# Mutational analysis of an antibody Fv against a ChsH2 OB-fold protein

The target is a ChsH2 C-terminal OB-fold domain-containing protein from Bacillales.

Target sequence (residues unprefixed): MKVYQCAHCEYASVSSKYRCPSCGTGSLQEQEVSSKGSVYSYTDIHIAPAEFAHLAPYTVVLVQLDEAKVKVTVRMNSEVSIGDAVDLDHVENGAYVYTK

Starting Fv (heavy chain H: and light chain L:, each numbered sequentially): VH: EVQLQQSGAELVKAGASVKLSCPASGLTSTLSYTHWVKQRPEQGLEWIGRIQARNGDTKFDPKFQGKATITADTSSNTAYLQLSSLTSEDTAVYYCARIEDHYFDYWGQGTTLTVSS VL: DIQMTQSSSSFSVSLGDRVTITCKATEDIDDGLAWYQQKPGSAPRLLISGASNLQTGVPSRFSGSGSGKDYTLSITSLQTEDVATYYCQQMYSLILTFGGGTKLEIK

Computed backbone of the complex, before any changes:
Amino acid sequence: MKVYQCAHCEYASVSSKYRCPSCGTGSLQEQEVSSKGSVYSYTDIHIAPAEFAHLAPYTVVLVQLDEAKVKVTVRMNSEVSIGDAVDLDHVENGAYVYTK
Amino acid sequence: EVQLQQSGAELVKAGASVKLSCPASGLTSTLSYTHWVKQRPEQGLEWIGRIQARNGDTKFDPKFQGKATITADTSSNTAYLQLSSLTSEDTAVYYCARIEDHYFDYWGQGTTLTVSS
Amino acid sequence: DIQMTQSSSSFSVSLGDRVTITCKATEDIDDGLAWYQQKPGSAPRLLISGASNLQTGVPSRFSGSGSGKDYTLSITSLQTEDVATYYCQQMYSLILTFGGGTKLEIK
């Protein structure tokens, strides 16, 4: 999984930034990190917008990555609890799908 | 909490090399950098360079190219500064430092290097 | 690379004084500036990040200001424990640089 890390400190983000918001440097660098993480929070979706209605029910999960101080929004199709170990299963239509 | 416990004072002859160590404890990320800073007696701070231990990525101030080598050992969470072809100009205190949440918010206690003729 | 200049190497000061220390960059560093305090025999201590952000545990009599190339550290009521050397540092560039330092001395 790709993150953008500060050239001088441990700050990282899933999106590119103009400057590091932690130390102020103007340089963020691409890094590859493990997709493994733990469940930080989640919301169950029972009724989805029309274009995603065939996927409901599903869970939108905020995953804390193991290798970086970065949280990633993913979809999961199984029950989850905060703290569960999870990893990337596949990418579907630009969305990360995670599993236990 | 991050702690940087630098190696002890060194007395080394001119022309030799020295390797200083900066073991770290309390690390919260594998993406962290260790920075090295030089301070000659009664003089200011000079940034030497830094390393990311995860990938061995280094960056140096051009003034230290050929003088300084920075390495790291991920198994021991230790960064190293090697100085070659020592002269009296290399007599200084050498700090390791880290940026966890802010600018250099964690510093080692410094290692005093004395280069003798 | 970006050079940092502190125009005064030392100030003679009295307790209770307002002290202003300046730092000039050769290029616009867009608030990518820190201030450090160092006492003899000790490692530097971070006071201010991002030109103006006071660090936790630093007294409110310290403040930072400026923009672009020109930055200042102010102490509004000097205390005995504030006698030290002060360094600015830019972190805008990939190559980090410190100012030459400004030492405060009691008259």

All structures and effects described here are predictions, and none rests on a binding measurement.

## 1. Candidate L:Y92W

If L:Y92W is introduced, the predicted result is a large improvement in binding. In CDR-L3, the tyrosine packs against R19 and pairs its backbone with G26. Tryptophan keeps these contacts, extends the packing to Y18, T25 and G26, and adds a backbone hydrogen bond to T25. Its broader ring probably covers this target loop more completely. Elsewhere, H:L31 leaves Q5 for E67 and K69. This candidate becomes the current lead.

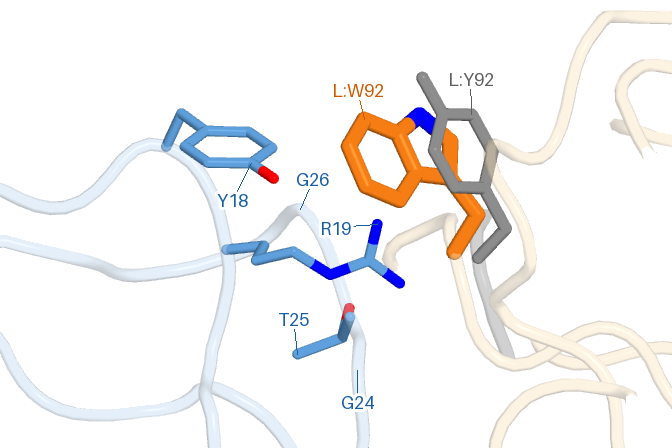
L:Y92W beside Y18, R19, G24, T25 and G26, with the old side chain gray, the new one orange and target residues blue. Dashes in these pictures mark polar contacts in a single prediction; the text goes by what most predictions agree on, which may be fewer bonds.

## 2. Candidate H:Q52N

The model indicates that H:Q52N weakens the interface. The CDR-H2 glutamine only grazes Q5 and Q31, and asparagine, one methylene shorter, grazes Q5 alone. The larger change is indirect: H:L31 loses its packing against E67, A68 and K69. New heavy-chain contacts with E10 apparently do not compensate, and glutamine is retained.

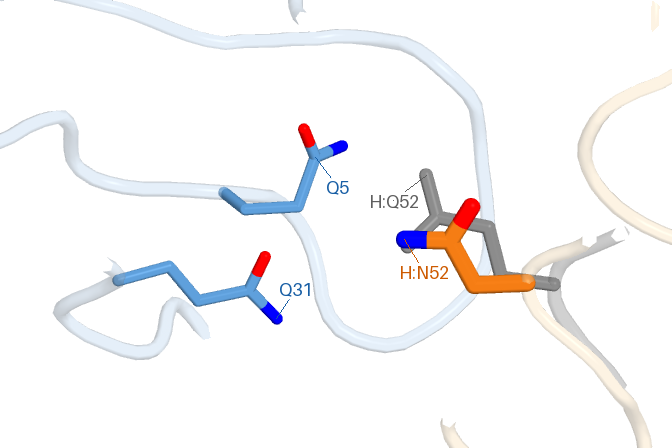
H:Q52N with Q5 and Q31.

## 3. Candidate L:S93P

Compared with the current lead, the binder carrying L:S93P shows a large loss of predicted affinity. The backbone of this CDR-L3 serine hydrogen-bonds to H8, whereas that of proline bonds to S27. The neighbouring L:M91 and L:W92 also lose their hold on T25. Proline lacks an amide hydrogen and restricts backbone angles, so it plausibly distorts a loop that binds extensively through its main chain. Serine stays.

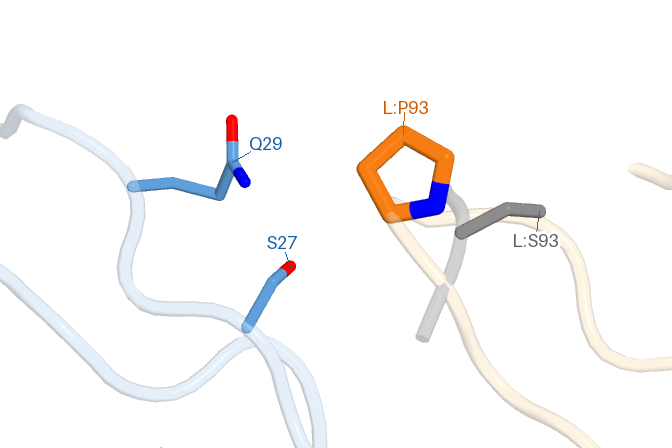
L:S93P near S27 and Q29, with the old binder superposed on the new pose.

## 4. Candidate H:L31F, H:H35M, H:R54G, L:L94F

If H:L31F, H:H35M, H:R54G and L:L94F are combined, binding is expected to be severely impaired. In CDR-H1, H:F31 keeps the leucine's contacts, but H:M35 loses the histidine's packing and hydrogen bond at H8. Glycine in CDR-H2 gives up the arginine's bonds to Q31 and E67, including a salt bridge. L:F94 moves from S27 to Q5, A7 and Q29, and the pose shifts. The lost polar contacts are plausible causes, but no single mutation can be blamed, and none is kept.

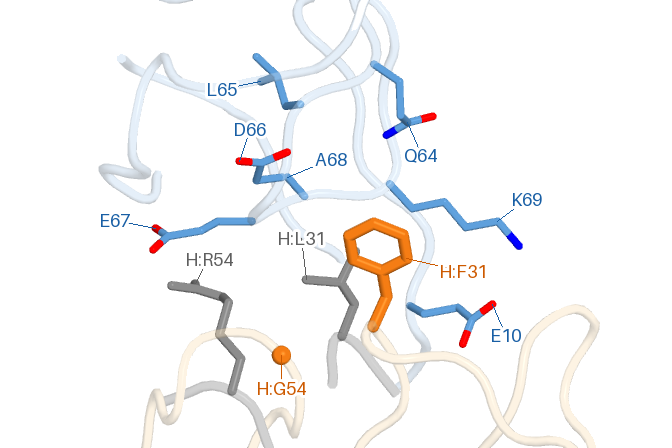
H:L31F and H:R54G with E10 and the stretch from Q64 to K69.

## 5. Candidate H:L31Y, H:H35Y, H:R54K, H:E100K

According to the model, H:L31Y, H:H35Y, H:R54K and H:E100K together weaken the interface. H:Y31 adds contacts with E10 and the D66 backbone, while H:Y35 preserves those with H8. H:K54 keeps the positive charge but replaces arginine's bonds to Q31 and E67 with a hydrogen bond to the D66 backbone. In CDR-H3, H:K100 removes a like-charge approach to E10 without forming a stable contact, and H:I99 loses C9. The losses may outweigh the gains, though their shares cannot be separated. The current lead stands.

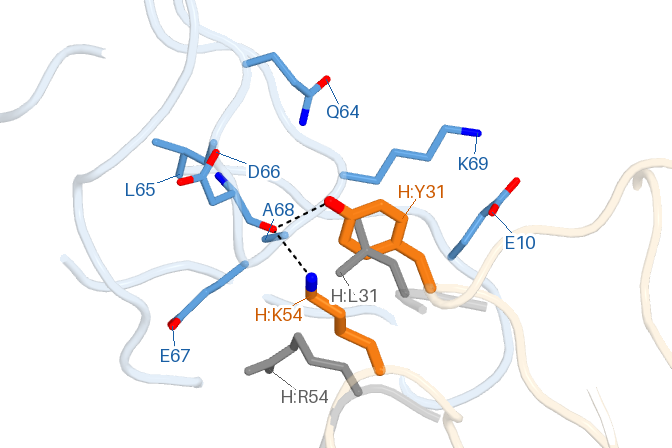
H:L31Y and H:R54K with E10 and residues Q64 to K69.

## 6. Candidate L:S93Y

Relative to the current lead, L:S93Y brings essentially no change in predicted affinity. Tyrosine preserves the backbone hydrogen bond to H8, and its ring finds no target partner. This suggests that main-chain geometry matters more here than side-chain size. The mutation is not adopted from this candidate.

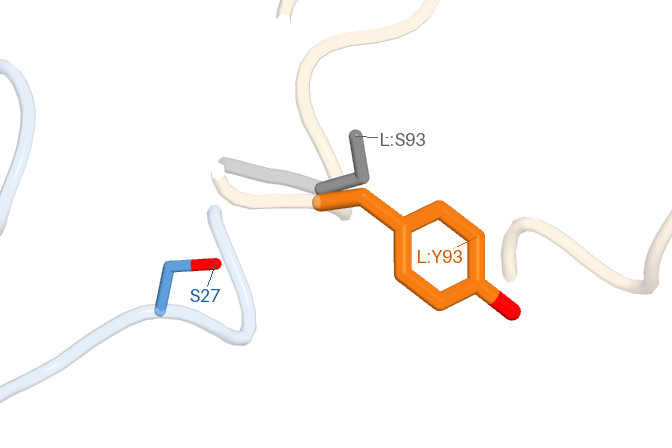
L:S93Y beside S27.

## 7. Candidate H:Q52S, L:D30Q, L:M91W, L:W92D

If H:Q52S, L:D30Q, L:M91W and L:W92D are introduced, the predicted verdict is severe impairment. The complex cannot be modelled with confidence, so only the original contacts can be discussed. Besides shortening H:Q52, the set removes the charge that pairs CDR-L1 with R19, enlarges the methionine lying against C23, and replaces the ring covering Y18, R19, T25 and G26 with a small carboxylate. Disturbing so much of one patch probably undermines it, and the set is discarded.

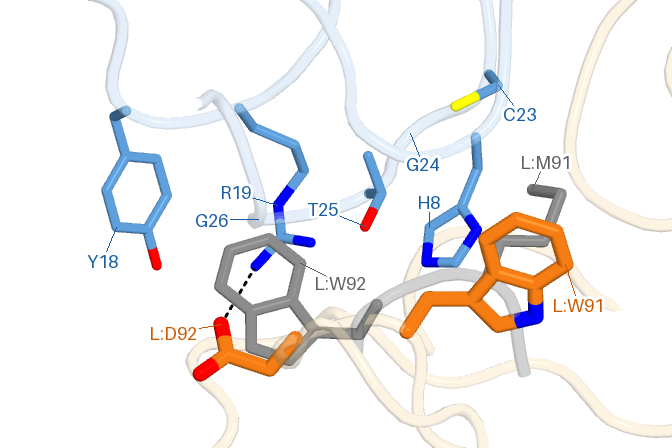
L:W92D and L:M91W with H8, Y18, R19 and residues C23 to G26.

## 8. Candidate H:H102R

The model finds that H:H102R leaves the interface about as strong as before. Histidine and arginine both make only marginal contact with S22, so this CDR-H3 position appears peripheral, and the added charge finds no acidic partner. Histidine remains.

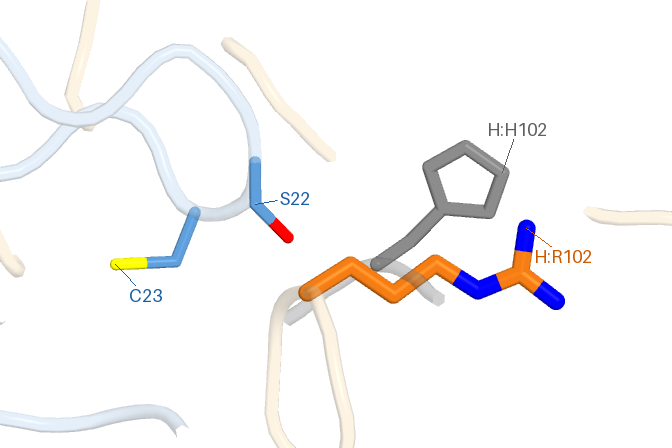
H:H102R with S22 and C23.

## 9. Candidate H:Y103P

Against the current lead, the binder carrying H:Y103P gains predicted affinity. The tyrosine only brushes C23, whereas proline packs against it. A compact nonpolar ring may fit the cysteine better, and proline may also stiffen CDR-H3 in a suitable conformation. This candidate becomes the current lead.

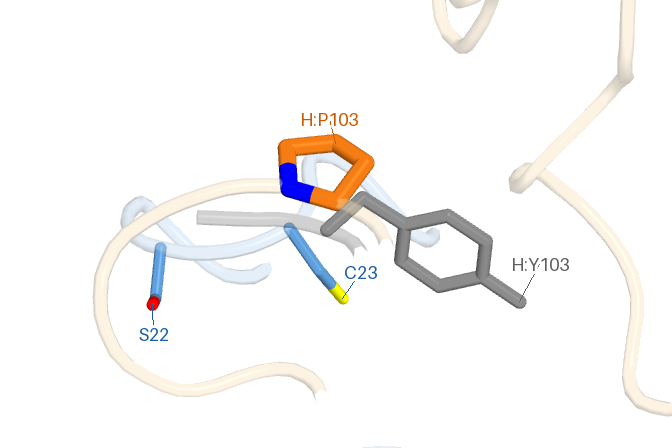
H:Y103P with S22 and C23.

## 10. Candidate H:L31F, H:Y33F, H:A53P, L:S93Y

If H:L31F, H:Y33F, H:A53P and L:S93Y are made together, binding is expected to improve. H:F31 keeps the leucine's packing on E67, A68 and K69 and extends it to E10 and Q64. H:F33 lacks the hydroxyl and loses the hydrogen bond to the C6 backbone, but adds Q5 to its packing along A7 to E10. Position H:53 has no stable target contact before or after, and L:Y93 keeps its backbone bond to H8.

Nearby, H:S29 gains a hydrogen bond to E10 and H:Q52 one to Q5, while H:R54 loses its bonds to Q31 and E67. Broader CDR-H1 packing is a reasonable explanation, but the gain belongs to the set. All four mutations enter the current lead.

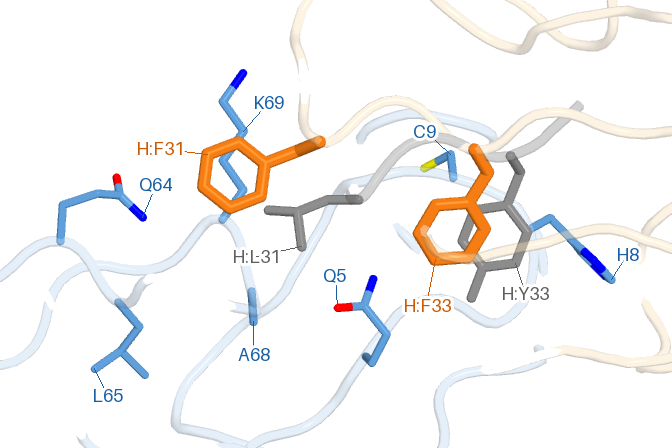
H:Y33F and H:L31F with Q5, H8, C9, Q64, L65, A68 and K69.

## 11. Candidate H:F31I

In the model, H:F31I weakens the interface. Phenylalanine spans E10, Q64 and E67 to K69, whereas isoleucine merely skims E10. Hydrogen bonds from H:S29, H:Q52 and H:N55 also disappear, although others form. Hydrophobicity alone seems insufficient, and the shorter, β-branched side chain probably cannot reach across this surface. Phenylalanine is retained.

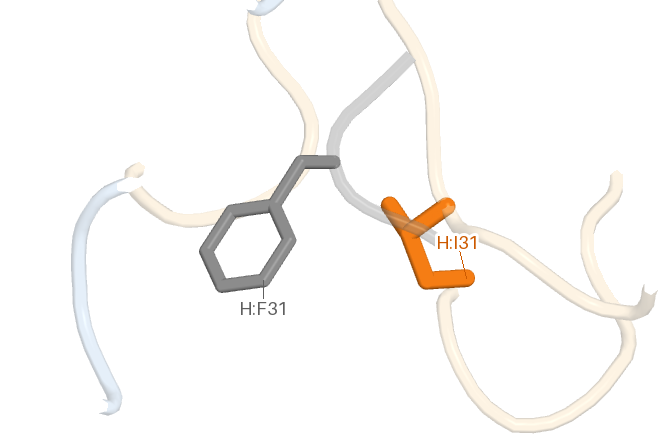
H:F31I with the old binder superposed on the new pose and no target residue close enough to draw.

## 12. Candidate H:D101N

Compared with the current lead, H:D101N leaves predicted affinity about the same. Aspartate and asparagine both lie at the edge of contact with S22, so the charge at this CDR-H3 position appears to matter little. Aspartate stays.

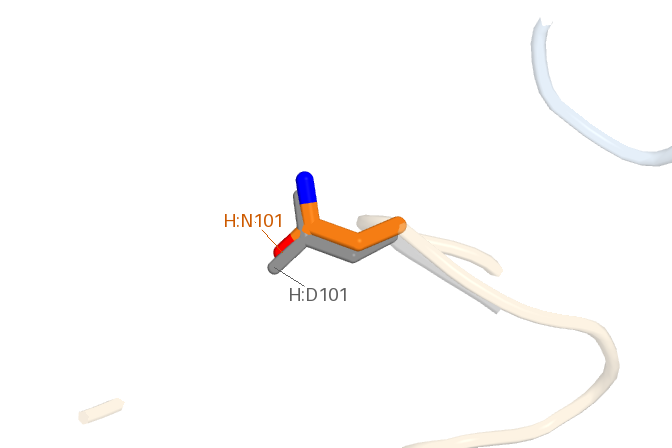
H:D101N, with no target residue near enough to be shown.

## 13. Candidate H:S32K

If H:S32K is introduced, no appreciable change in binding is predicted. The CDR-H1 serine hardly reaches E10, while lysine packs against it and forms a salt bridge. However, H:F31 loses contact with E67. That loss, or the cost of desolvating the charges, may cancel the benefit. The mutation is not carried forward.

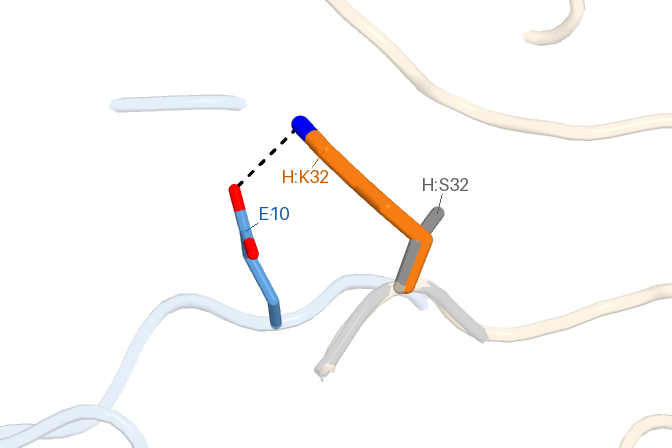
H:S32K with E10.

## 14. Candidate L:Y93R

The model suggests that L:Y93R leaves the strength of the interface intact. The backbone bond to H8 persists, although L:W92 loses a main-chain bond to S27. Like serine and tyrosine, arginine appears compatible with the loop's shape. Tyrosine is kept.

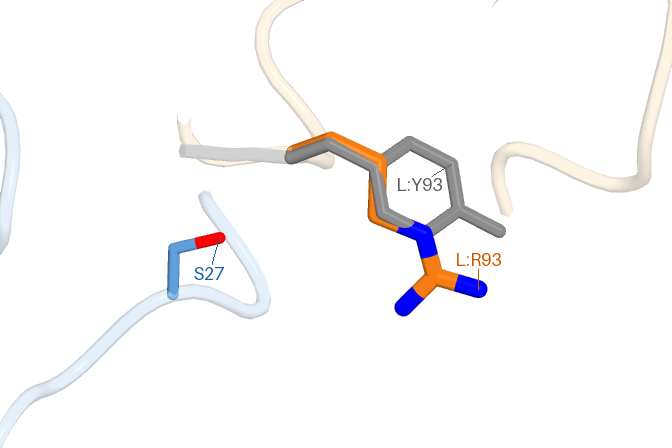
L:Y93R beside S27.

## 15. Candidate H:S29D, H:S32Q, L:D30N, L:Y93F

Relative to the current lead, the binder carrying H:S29D, H:S32Q, L:D30N and L:Y93F loses predicted affinity. H:D29 trades the hydrogen bond to E10 for a salt bridge with K69, H:Q32 packs on E10, and L:F93 keeps the bond to H8. L:N30 retains its backbone bond to R19 but loses both the salt bridge and the hydrogen bond to Y18. H:Q52 and H:N55 also lose contacts. Neutralising L:D30 is a plausible cause, though it is not isolated. The set is not adopted.

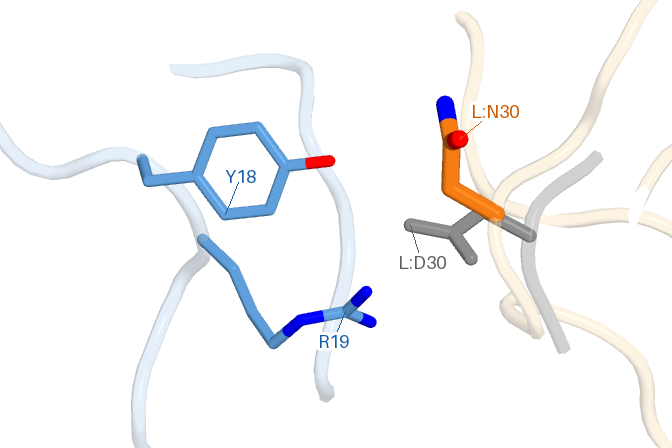
L:D30N with Y18 and R19.

## The final design and what the target favors

The best design is candidate 10, which carries H:L31F, H:Y33F, H:A53P, H:Y103P, L:Y92W and L:S93Y. Its interface is confidently modelled, and it is predicted to bind far better than the starting Fv.

Final sequence: VH: EVQLQQSGAELVKAGASVKLSCPASGLTSTFSFTHWVKQRPEQGLEWIGRIQPRNGDTKFDPKFQGKATITADTSSNTAYLQLSSLTSEDTAVYYCARIEDHPFDYWGQGTTLTVSS VL: DIQMTQSSSSFSVSLGDRVTITCKATEDIDDGLAWYQQKPGSAPRLLISGASNLQTGVPSRFSGSGSGKDYTLSITSLQTEDVATYYCQQMWYLILTFGGGTKLEIK

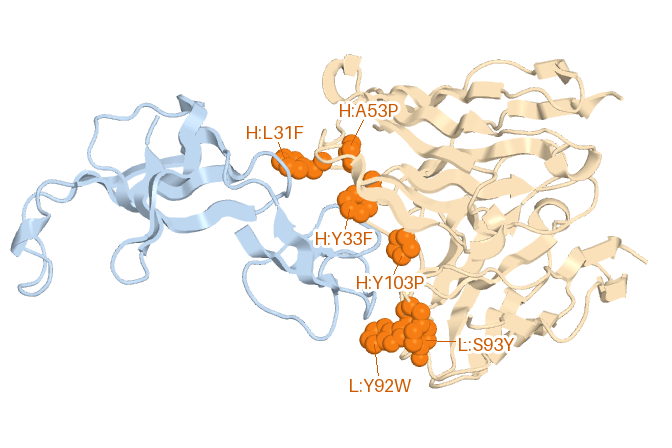
The final complex, with the target pale blue, the binder pale orange and side chains that differ from the start as orange spheres.

The predictions favor broad aromatic packing on the target's loops: tryptophan at L:92 over Y18, R19, T25 and G26, and phenylalanine rather than isoleucine at H:31 against E10, Q64 and E67 to K69. Between these patches, H:F33, H:H35, H:I99 and L:L96 surround H8, while proline at H:103 is preferred to tyrosine beside C23. Among polar residues, glutamine at H:52 is favored over asparagine near Q5 and Q31. Aspartate at L:30, opposite R19, also appears worth keeping, although that evidence comes only from combined mutations.

The substitutions tried singly at H:32, H:101 and H:102 offer no predicted gain, even when one adds a salt bridge. Position L:93 accepts small, aromatic or charged side chains that preserve its backbone bond to H8. The predictions argue against proline there, against shortening H:F31 or H:Q52, and against stripping the aromatic and acidic side chains that together hold R19.